# Substitutions in a minibinder against a DsrH like protein

The target is a DsrH like protein with the sequence: MEQDRQLHSDAKGPRVDVFLLTKPPFSERARFCMRLISLSENAVLYLAGDGVYMLLEEALEDLPLNRIVACQEDLEARGVQAKDKTVVLVDFYERLVDDAMNEENKLYAF

The starting minibinder has the sequence: QRRRRRTVFVTVIFISDDGREFEAEVEVEEEDVEILIEKLVRKMERMKIVLNSIADLDESTRNKIYKKMVKKVMKEQ

A model of the two together, with the target as the first chain:
Amino acid sequence: MEQDRQLHSDAKGPRVDVFLLTKPPFSERARFCMRLISLSENAVLYLAGDGVYMLLEEALEDLPLNRIVACQEDLEARGVQAKDKTVVLVDFYERLVDDAMNEENKLYAF
Amino acid sequence: QRRRRRTVFVTVIFISDDGREFEAEVEVEEEDVEILIEKLVRKMERMKIVLNSIADLDESTRNKIYKKMVKKVMKEQ
Repeated sequence: MEQDRQLHSDAKGPRVDVFLLTKPPFSERARFCMRLISLSENAVLYLAGDGVYMLLEEALEDLPLNRIVACQEDLEARGVQAKDKTVVLVDFYERLVDDAMNEENKLYAF
Repeated sequence: QRRRRRTVFVTVIFISDDGREFEAEVEVEEEDVEILIEKLVRKMERMKIVLNSIADLDESTRNKIYKKMVKKVMKEQ
């Protein structure tokens, strides 16, 4: 039993847990997404499509999120305004692809 | 005889678990086509995670996102 090995901090390295949500609040997928975020130490939430409606939900404020990123086009199409903590991107999908294709990041999509 | 690096257009198609089509056309040097295909196969499981989640988006947006992914894969070592 090796004990003087310190545990490697793989779970808290420079990596982020990338959560992509495209389904509306209260869908099964959105509820599952929120549950997994609640277990993450370093979560970033990307909101696109109907997922941008999550910005209207008070429960989002209770989640341990390092960052919320939302697609500007999808916000405008749905009449949803981002709050102060949300990063709104015109090039949303370019940034999403960069983070998602980085194999050092964990990736969850809903 | 002039040396040329000829390019070709390659169309790659992904079909999501629920049957929605994603299509990207990219210009690539002819000798790199097989390399592109090998890279796409290697990355497919990760790409599927995103692509299946966004299958409900309209076709134009799906294709734009897929094209960005394919271009990103092309640039990787």

All structures and changes in binding described here are computed predictions, unconfirmed by measurement.

## Helix 1 and the target segment around Met101

The first variant, p.Arg46Asn/p.Ser53Phe, alters helix 1 of the binder and is predicted to weaken binding greatly. In the starting design, Arg46 hydrogen-bonds to the backbone of target Ala100, Asn102 and Asn105, while Ser53 lies against target Ala109 and bonds through its own backbone to target Thr22. The variant has no reliable binding pose. Asparagine may be too short or phenylalanine too bulky, but their effects cannot be separated. The starting design remains the incumbent, the best design so far and the parent of the next variant.

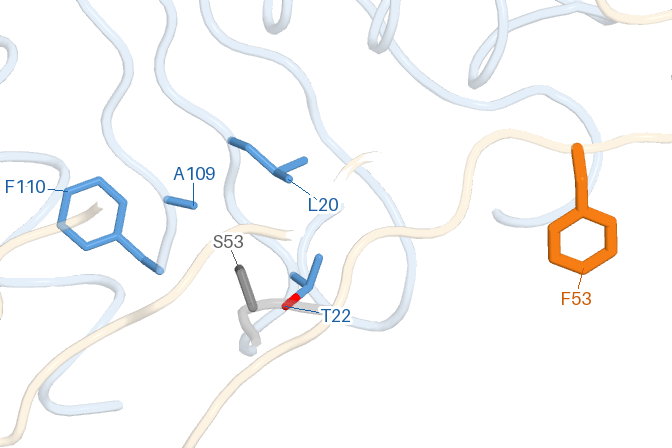
Close-up of p.Ser53Phe, laid onto the earlier design's pose, with the old side chain in gray, the new one in orange and target Leu20, Thr22, Ala109 and Phe110 in blue. Each close-up shows one of several predicted models, with close polar atoms joined by dashes; the text counts only contacts that most of the models share.

Predicted affinity is also far lower for p.Arg46Gln/p.Ile54Pro, which likewise cannot be placed with confidence. Glutamine lacks the charge and reach of arginine. Binder Ile54 only grazes target Leu20 and Thr22, but proline has no backbone amide hydrogen and could distort helix 1, so either substitution may be responsible.

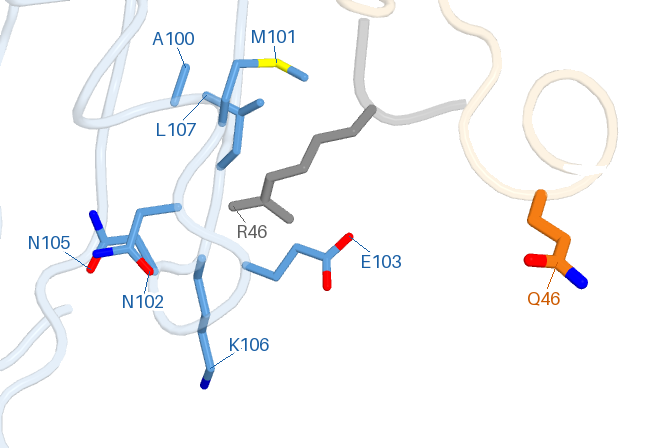
The p.Arg46Gln substitution, laid onto the earlier design's pose, beside target Ala100, Met101, Asn102, Glu103 and Asn105.

The variant p.Lys43Ile/p.Lys68Arg leaves predicted affinity about the same and is not retained. On helix 1, Ile43 still rests against target Met101 and Glu103 but cannot form the lysine's salt bridge with the latter. On helix 2, Lys68 lies against target Tyr93 and Glu94, whereas Arg68 meets target Glu94 and Val97 and pairs with Asp98. A salt bridge gained may offset one lost.

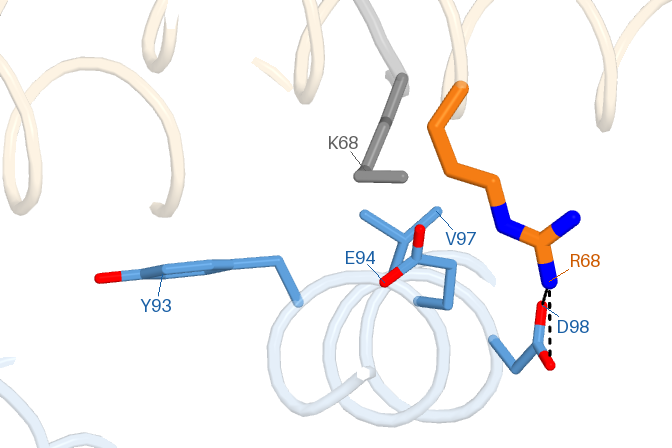
The p.Lys68Arg substitution with target Tyr93, Glu94, Val97 and Asp98.

On its own, p.Arg46Lys is predicted to weaken binding. Lysine keeps the positive charge, the hydrogen bonds to the target backbone and the contact with target Met101, but no longer lies against target Glu103. Charge alone therefore seems insufficient: the broad, planar guanidinium group of arginine probably fits this cluster of backbone acceptors better than a compact amine does.

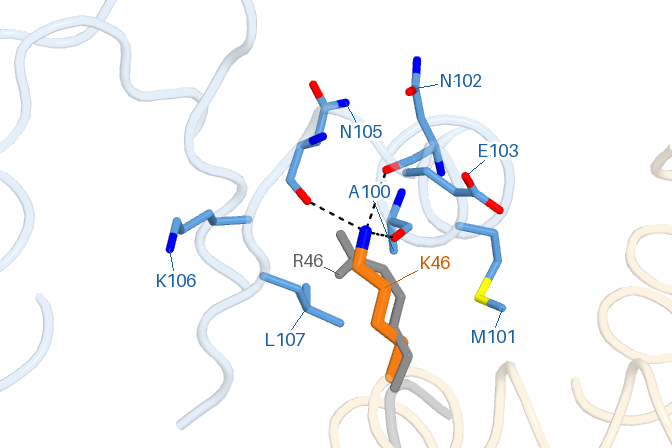
The p.Arg46Lys substitution among target Ala100, Met101, Asn102, Glu103 and Asn105.

## Charged positions along both helices

With p.Lys64Arg, on helix 2, predicted affinity is higher, and this variant becomes the incumbent. Lys64 only brushes target Glu73, and Arg64 makes no persistent contact with the target, so the contacts do not explain the gain.

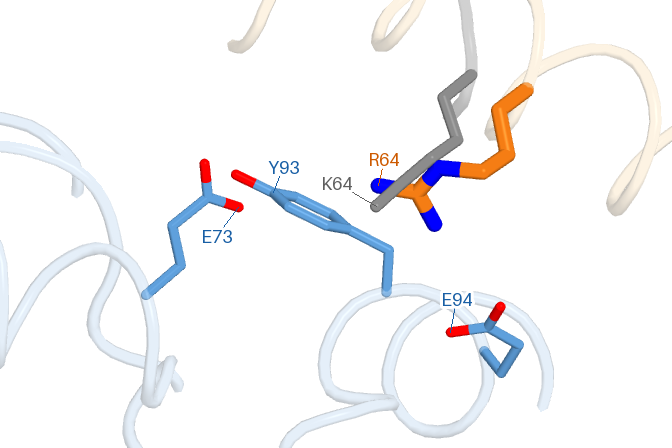
The p.Lys64Arg substitution with target Glu73, Tyr93 and Glu94.

Relative to this new incumbent, p.Arg64Val/p.Val73Met lowers predicted affinity. Binder position 64 has no stable partner before or after, and position 73 loses only a marginal contact with target Met101. The low helix propensity of valine could matter at position 64, although the paired substitutions leave the cause open.

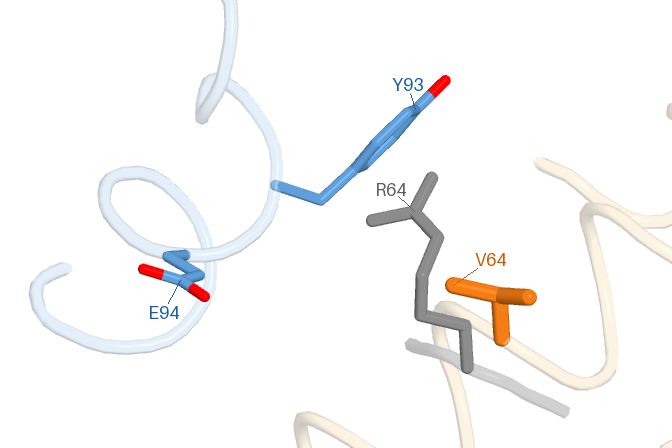
The p.Arg64Val substitution near target Tyr93 and Glu94.

The substitution p.Lys43Ile, now made alone, is predicted to weaken binding. In the incumbent, Lys43 forms a salt bridge with target Glu103 and a hydrogen bond to the backbone of target Met101. Isoleucine retains only nonpolar contact with that methionine, so the lost polar interactions are a likely cause. This also suggests that Arg68 compensates in the earlier pairing, though the parent designs differ.

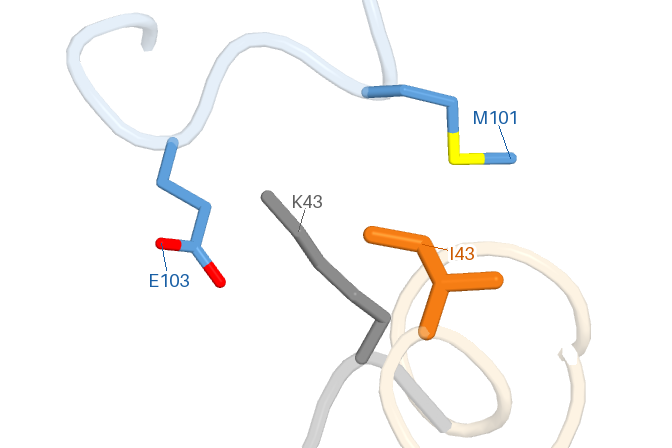
The p.Lys43Ile substitution beside target Met101 and Glu103.

For p.Met47Ile/p.Lys72Ala, predicted affinity is far lower. In the incumbent, Met47 on helix 1 rests on target Met101, and Lys72 on helix 2 forms a salt bridge with target Asp98. No dependable pose emerges for the variant. Branched isoleucine may fit poorly where flexible methionine sits, and alanine cannot pair with an acid, but neither effect is isolated.

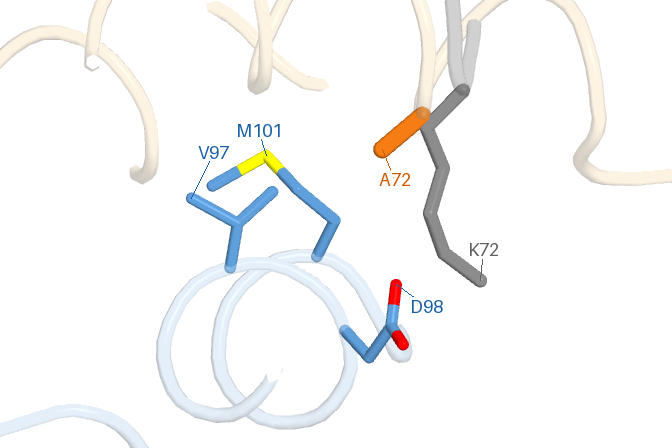
The p.Lys72Ala substitution with target Val97, Asp98 and Met101.

Predicted affinity is essentially unchanged by p.Lys39Arg, and the incumbent stands. Neither side chain at this helix 1 position engages the target consistently, so exchanging one positive residue for another plausibly matters little.

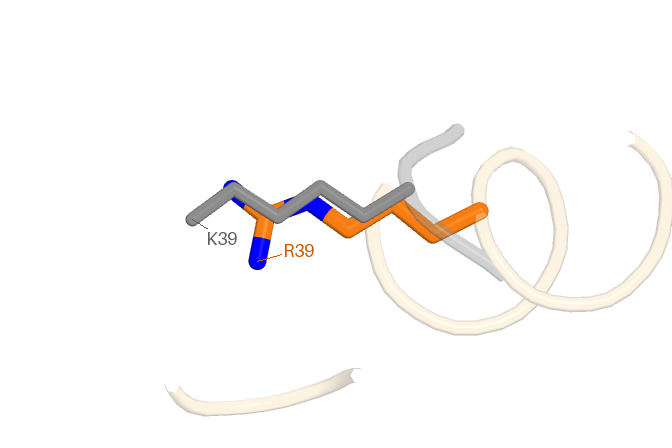
The p.Lys39Arg substitution, with no target residue near enough to be drawn.

The combination p.Arg46Lys/p.Arg64Met is predicted to weaken binding greatly. Lys46 again preserves the backbone hydrogen bonds, but lies against target Met101 in place of Glu103 and Leu107. Met64, like Arg64, has no lasting target contact. The loss exceeds that for p.Arg46Lys alone in the starting design, which hints that position 64 contributes in a way the contacts do not reveal.

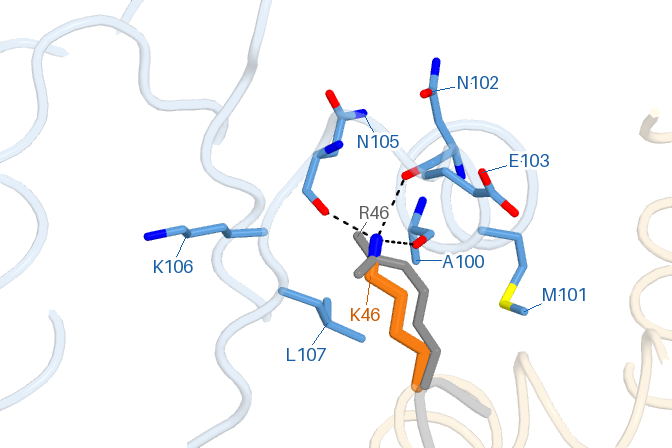
The p.Arg46Lys substitution with target Ala100, Met101, Asn102, Glu103, Asn105 and Leu107.

Much lower predicted affinity also follows from p.Lys43Gln/p.Arg46Met, for which the pose is uncertain. Glutamine lacks the charge that pairs Lys43 with target Glu103, and the methionine side chain cannot donate hydrogen bonds to the target backbone. Together they probably remove much of the polar attachment of helix 1.

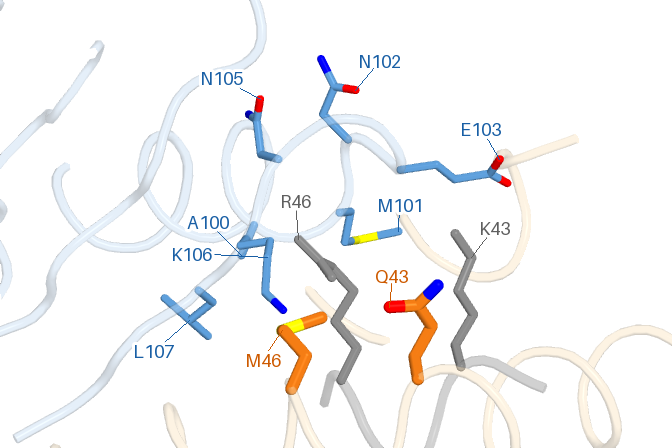
The p.Lys43Gln/p.Arg46Met substitutions facing target Ala100, Met101, Asn102, Glu103 and Asn105.

The variant p.Lys72Gln has about the same predicted affinity as the incumbent and is not carried forward. A hydrogen bond to target Asp98 replaces the salt bridge, suggesting that a neutral polar partner is adequate for this acid.

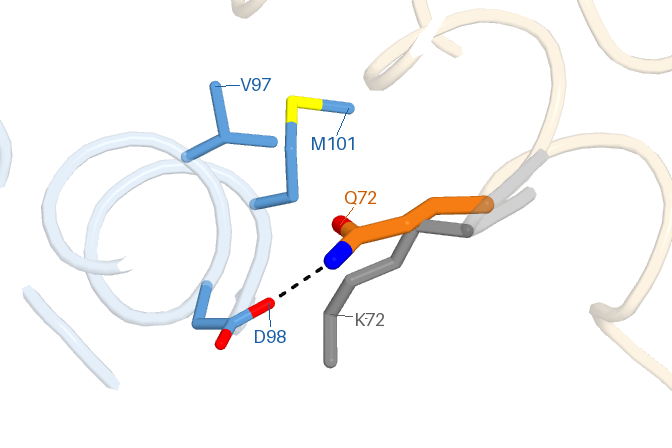
The p.Lys72Gln substitution beside target Val97, Asp98 and Met101.

## The binder loop and the target strands

The variant p.Leu57Phe/p.Lys68Arg is predicted to strengthen binding greatly and becomes the incumbent. In the loop between the binder's helices, Leu57 lies against target Tyr93, whereas Phe57 meets target Leu20, Thr22, Ala109 and Phe110. This largely nonpolar surface, formed mostly by strands, should suit a broad aromatic ring. Arg68 adds a salt bridge to the lysine's contact with target Glu94 and also rests on target Tyr93 and Val97.

The pose shifts as well. Binder Arg46, Val50 and Arg64 gain contacts with target Met101, Ala100 and Tyr93, respectively. Binder Lys43 loses its close contact with target Met101 and its salt bridge with Glu103, and binder Ile49 leaves target Leu107. Neither substitution is tested alone, so the gain belongs to the pair.

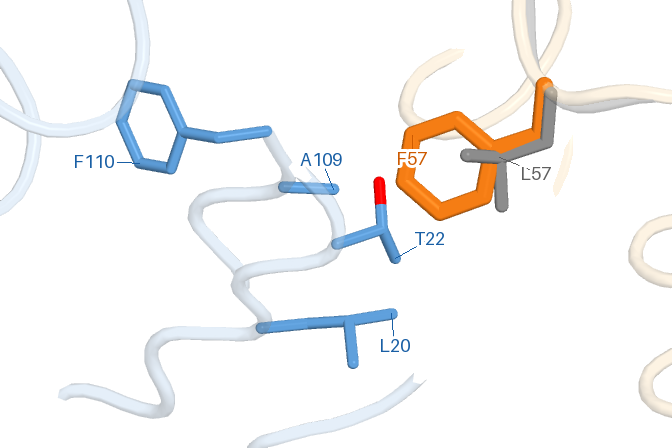
The p.Leu57Phe substitution, with the old binder laid onto the new pose, against target Leu20, Thr22, Ala109 and Phe110.

Against this incumbent, predicted affinity is far lower for p.Val50Ala. Val50, on helix 1, sits against target Ala100 and Leu107, while alanine only skims target Leu20, Leu107 and Ala109. The binder shifts, and its Phe57 loses contact with target Leu20 and Ala109. Although binder Lys43 regains its salt bridge with target Glu103, this does not make up the loss. Valine appears to supply both local nonpolar bulk and support for the pose that seats the ring.

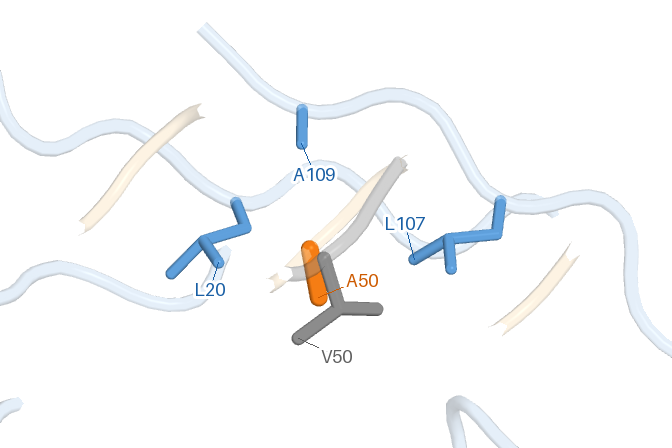
The p.Val50Ala substitution, with the old binder laid onto the new pose, near target Leu20, Leu107 and Ala109.

## Helix 1 beside target Glu103

The pair p.Lys43Met/p.Ile49Met is predicted to weaken binding. With either side chain, binder position 43 scarcely reaches target Met101 and position 49 has no regular partner. The contacts thus offer no explanation.

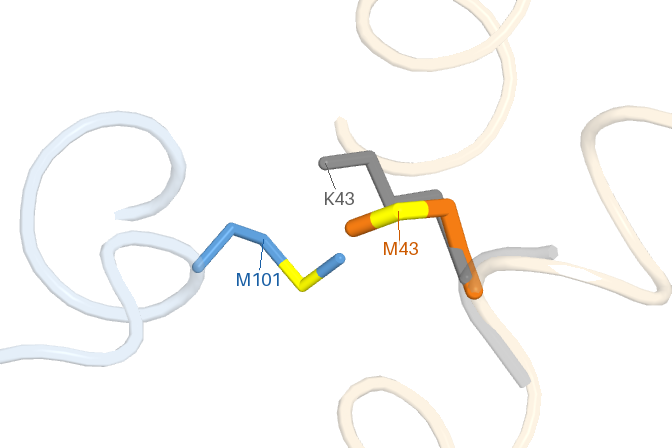
The p.Lys43Met substitution next to target Met101.

Predicted affinity is also lower with p.Ile37Asp/p.Lys43Met. Binder position 37 has no sustained target contact in either form, while Met43 settles against target Met101 and Glu103. In the shifted pose, binder Arg42 pairs with target Glu103, and binder Arg46 and Ile49 reach target Leu107. However, binder Val50 parts from target Ala100, and binder Phe57 from target Leu20 and Ala109. These losses may outweigh the gains, or aspartate may destabilize helix 1.

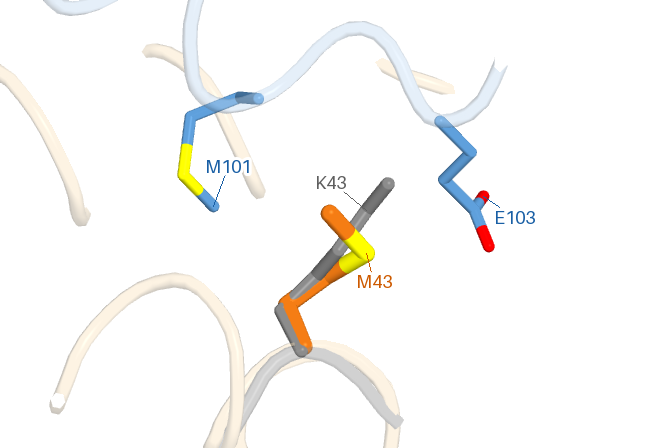
The p.Lys43Met substitution, with the old binder laid onto the new pose, beside target Met101 and Glu103.

The substitution p.Arg46His lowers predicted affinity. Histidine keeps the contacts with target Met101 and Glu103 and the hydrogen bond to the Ala100 backbone, but loses the bonds to target Asn102 and Asn105. Its shorter side chain seems unable to span the segment as arginine does.

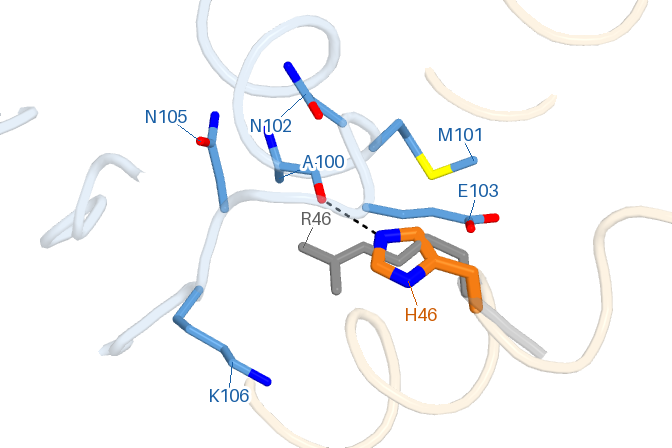
The p.Arg46His substitution among target Ala100, Met101, Asn102, Glu103 and Asn105.

## The interface as a whole

The best design overall carries p.Leu57Phe/p.Lys64Arg/p.Lys68Arg. Its predicted affinity is far higher than that of the starting design, and its interface is modelled with confidence.

Its sequence is: QRRRRRTVFVTVIFISDDGREFEAEVEVEEEDVEILIEKLVRKMERMKIVLNSIADFDESTRNRIYKRMVKKVMKEQ

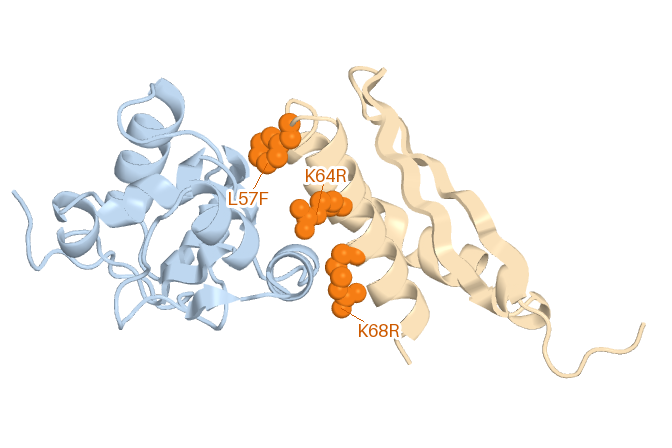
The final complex, with the target in pale blue, the binder in pale orange and the side chains that differ from the start as orange spheres.

On helix 1 of the binder, the predictions favor arginine at position 46, where it bonds to the backbone of target Ala100, Asn102 and Asn105. Position 50 calls for nonpolar bulk, supplied by valine, against target Ala100 and Leu107. Binder Met47, together with Met69 of helix 2, covers target Met101, although neither is tested alone. In the loop, an aromatic Phe57 on the target strands is favored in combination with Arg68, which lies along target Tyr93, Glu94 and Val97.

Along helix 2, long basic side chains complement the target's acids: in the final pose, binder Arg64, Arg68 and Lys72 pair with target Glu73, Glu94 and Asp98, respectively. Glutamine serves about equally well at position 72 in an earlier incumbent. The predictions argue against replacing binder Arg46, even with lysine, and against shrinking Val50 to alanine. They also disfavor nonpolar residues at binder positions 43 and 64, though that evidence comes mostly from paired substitutions.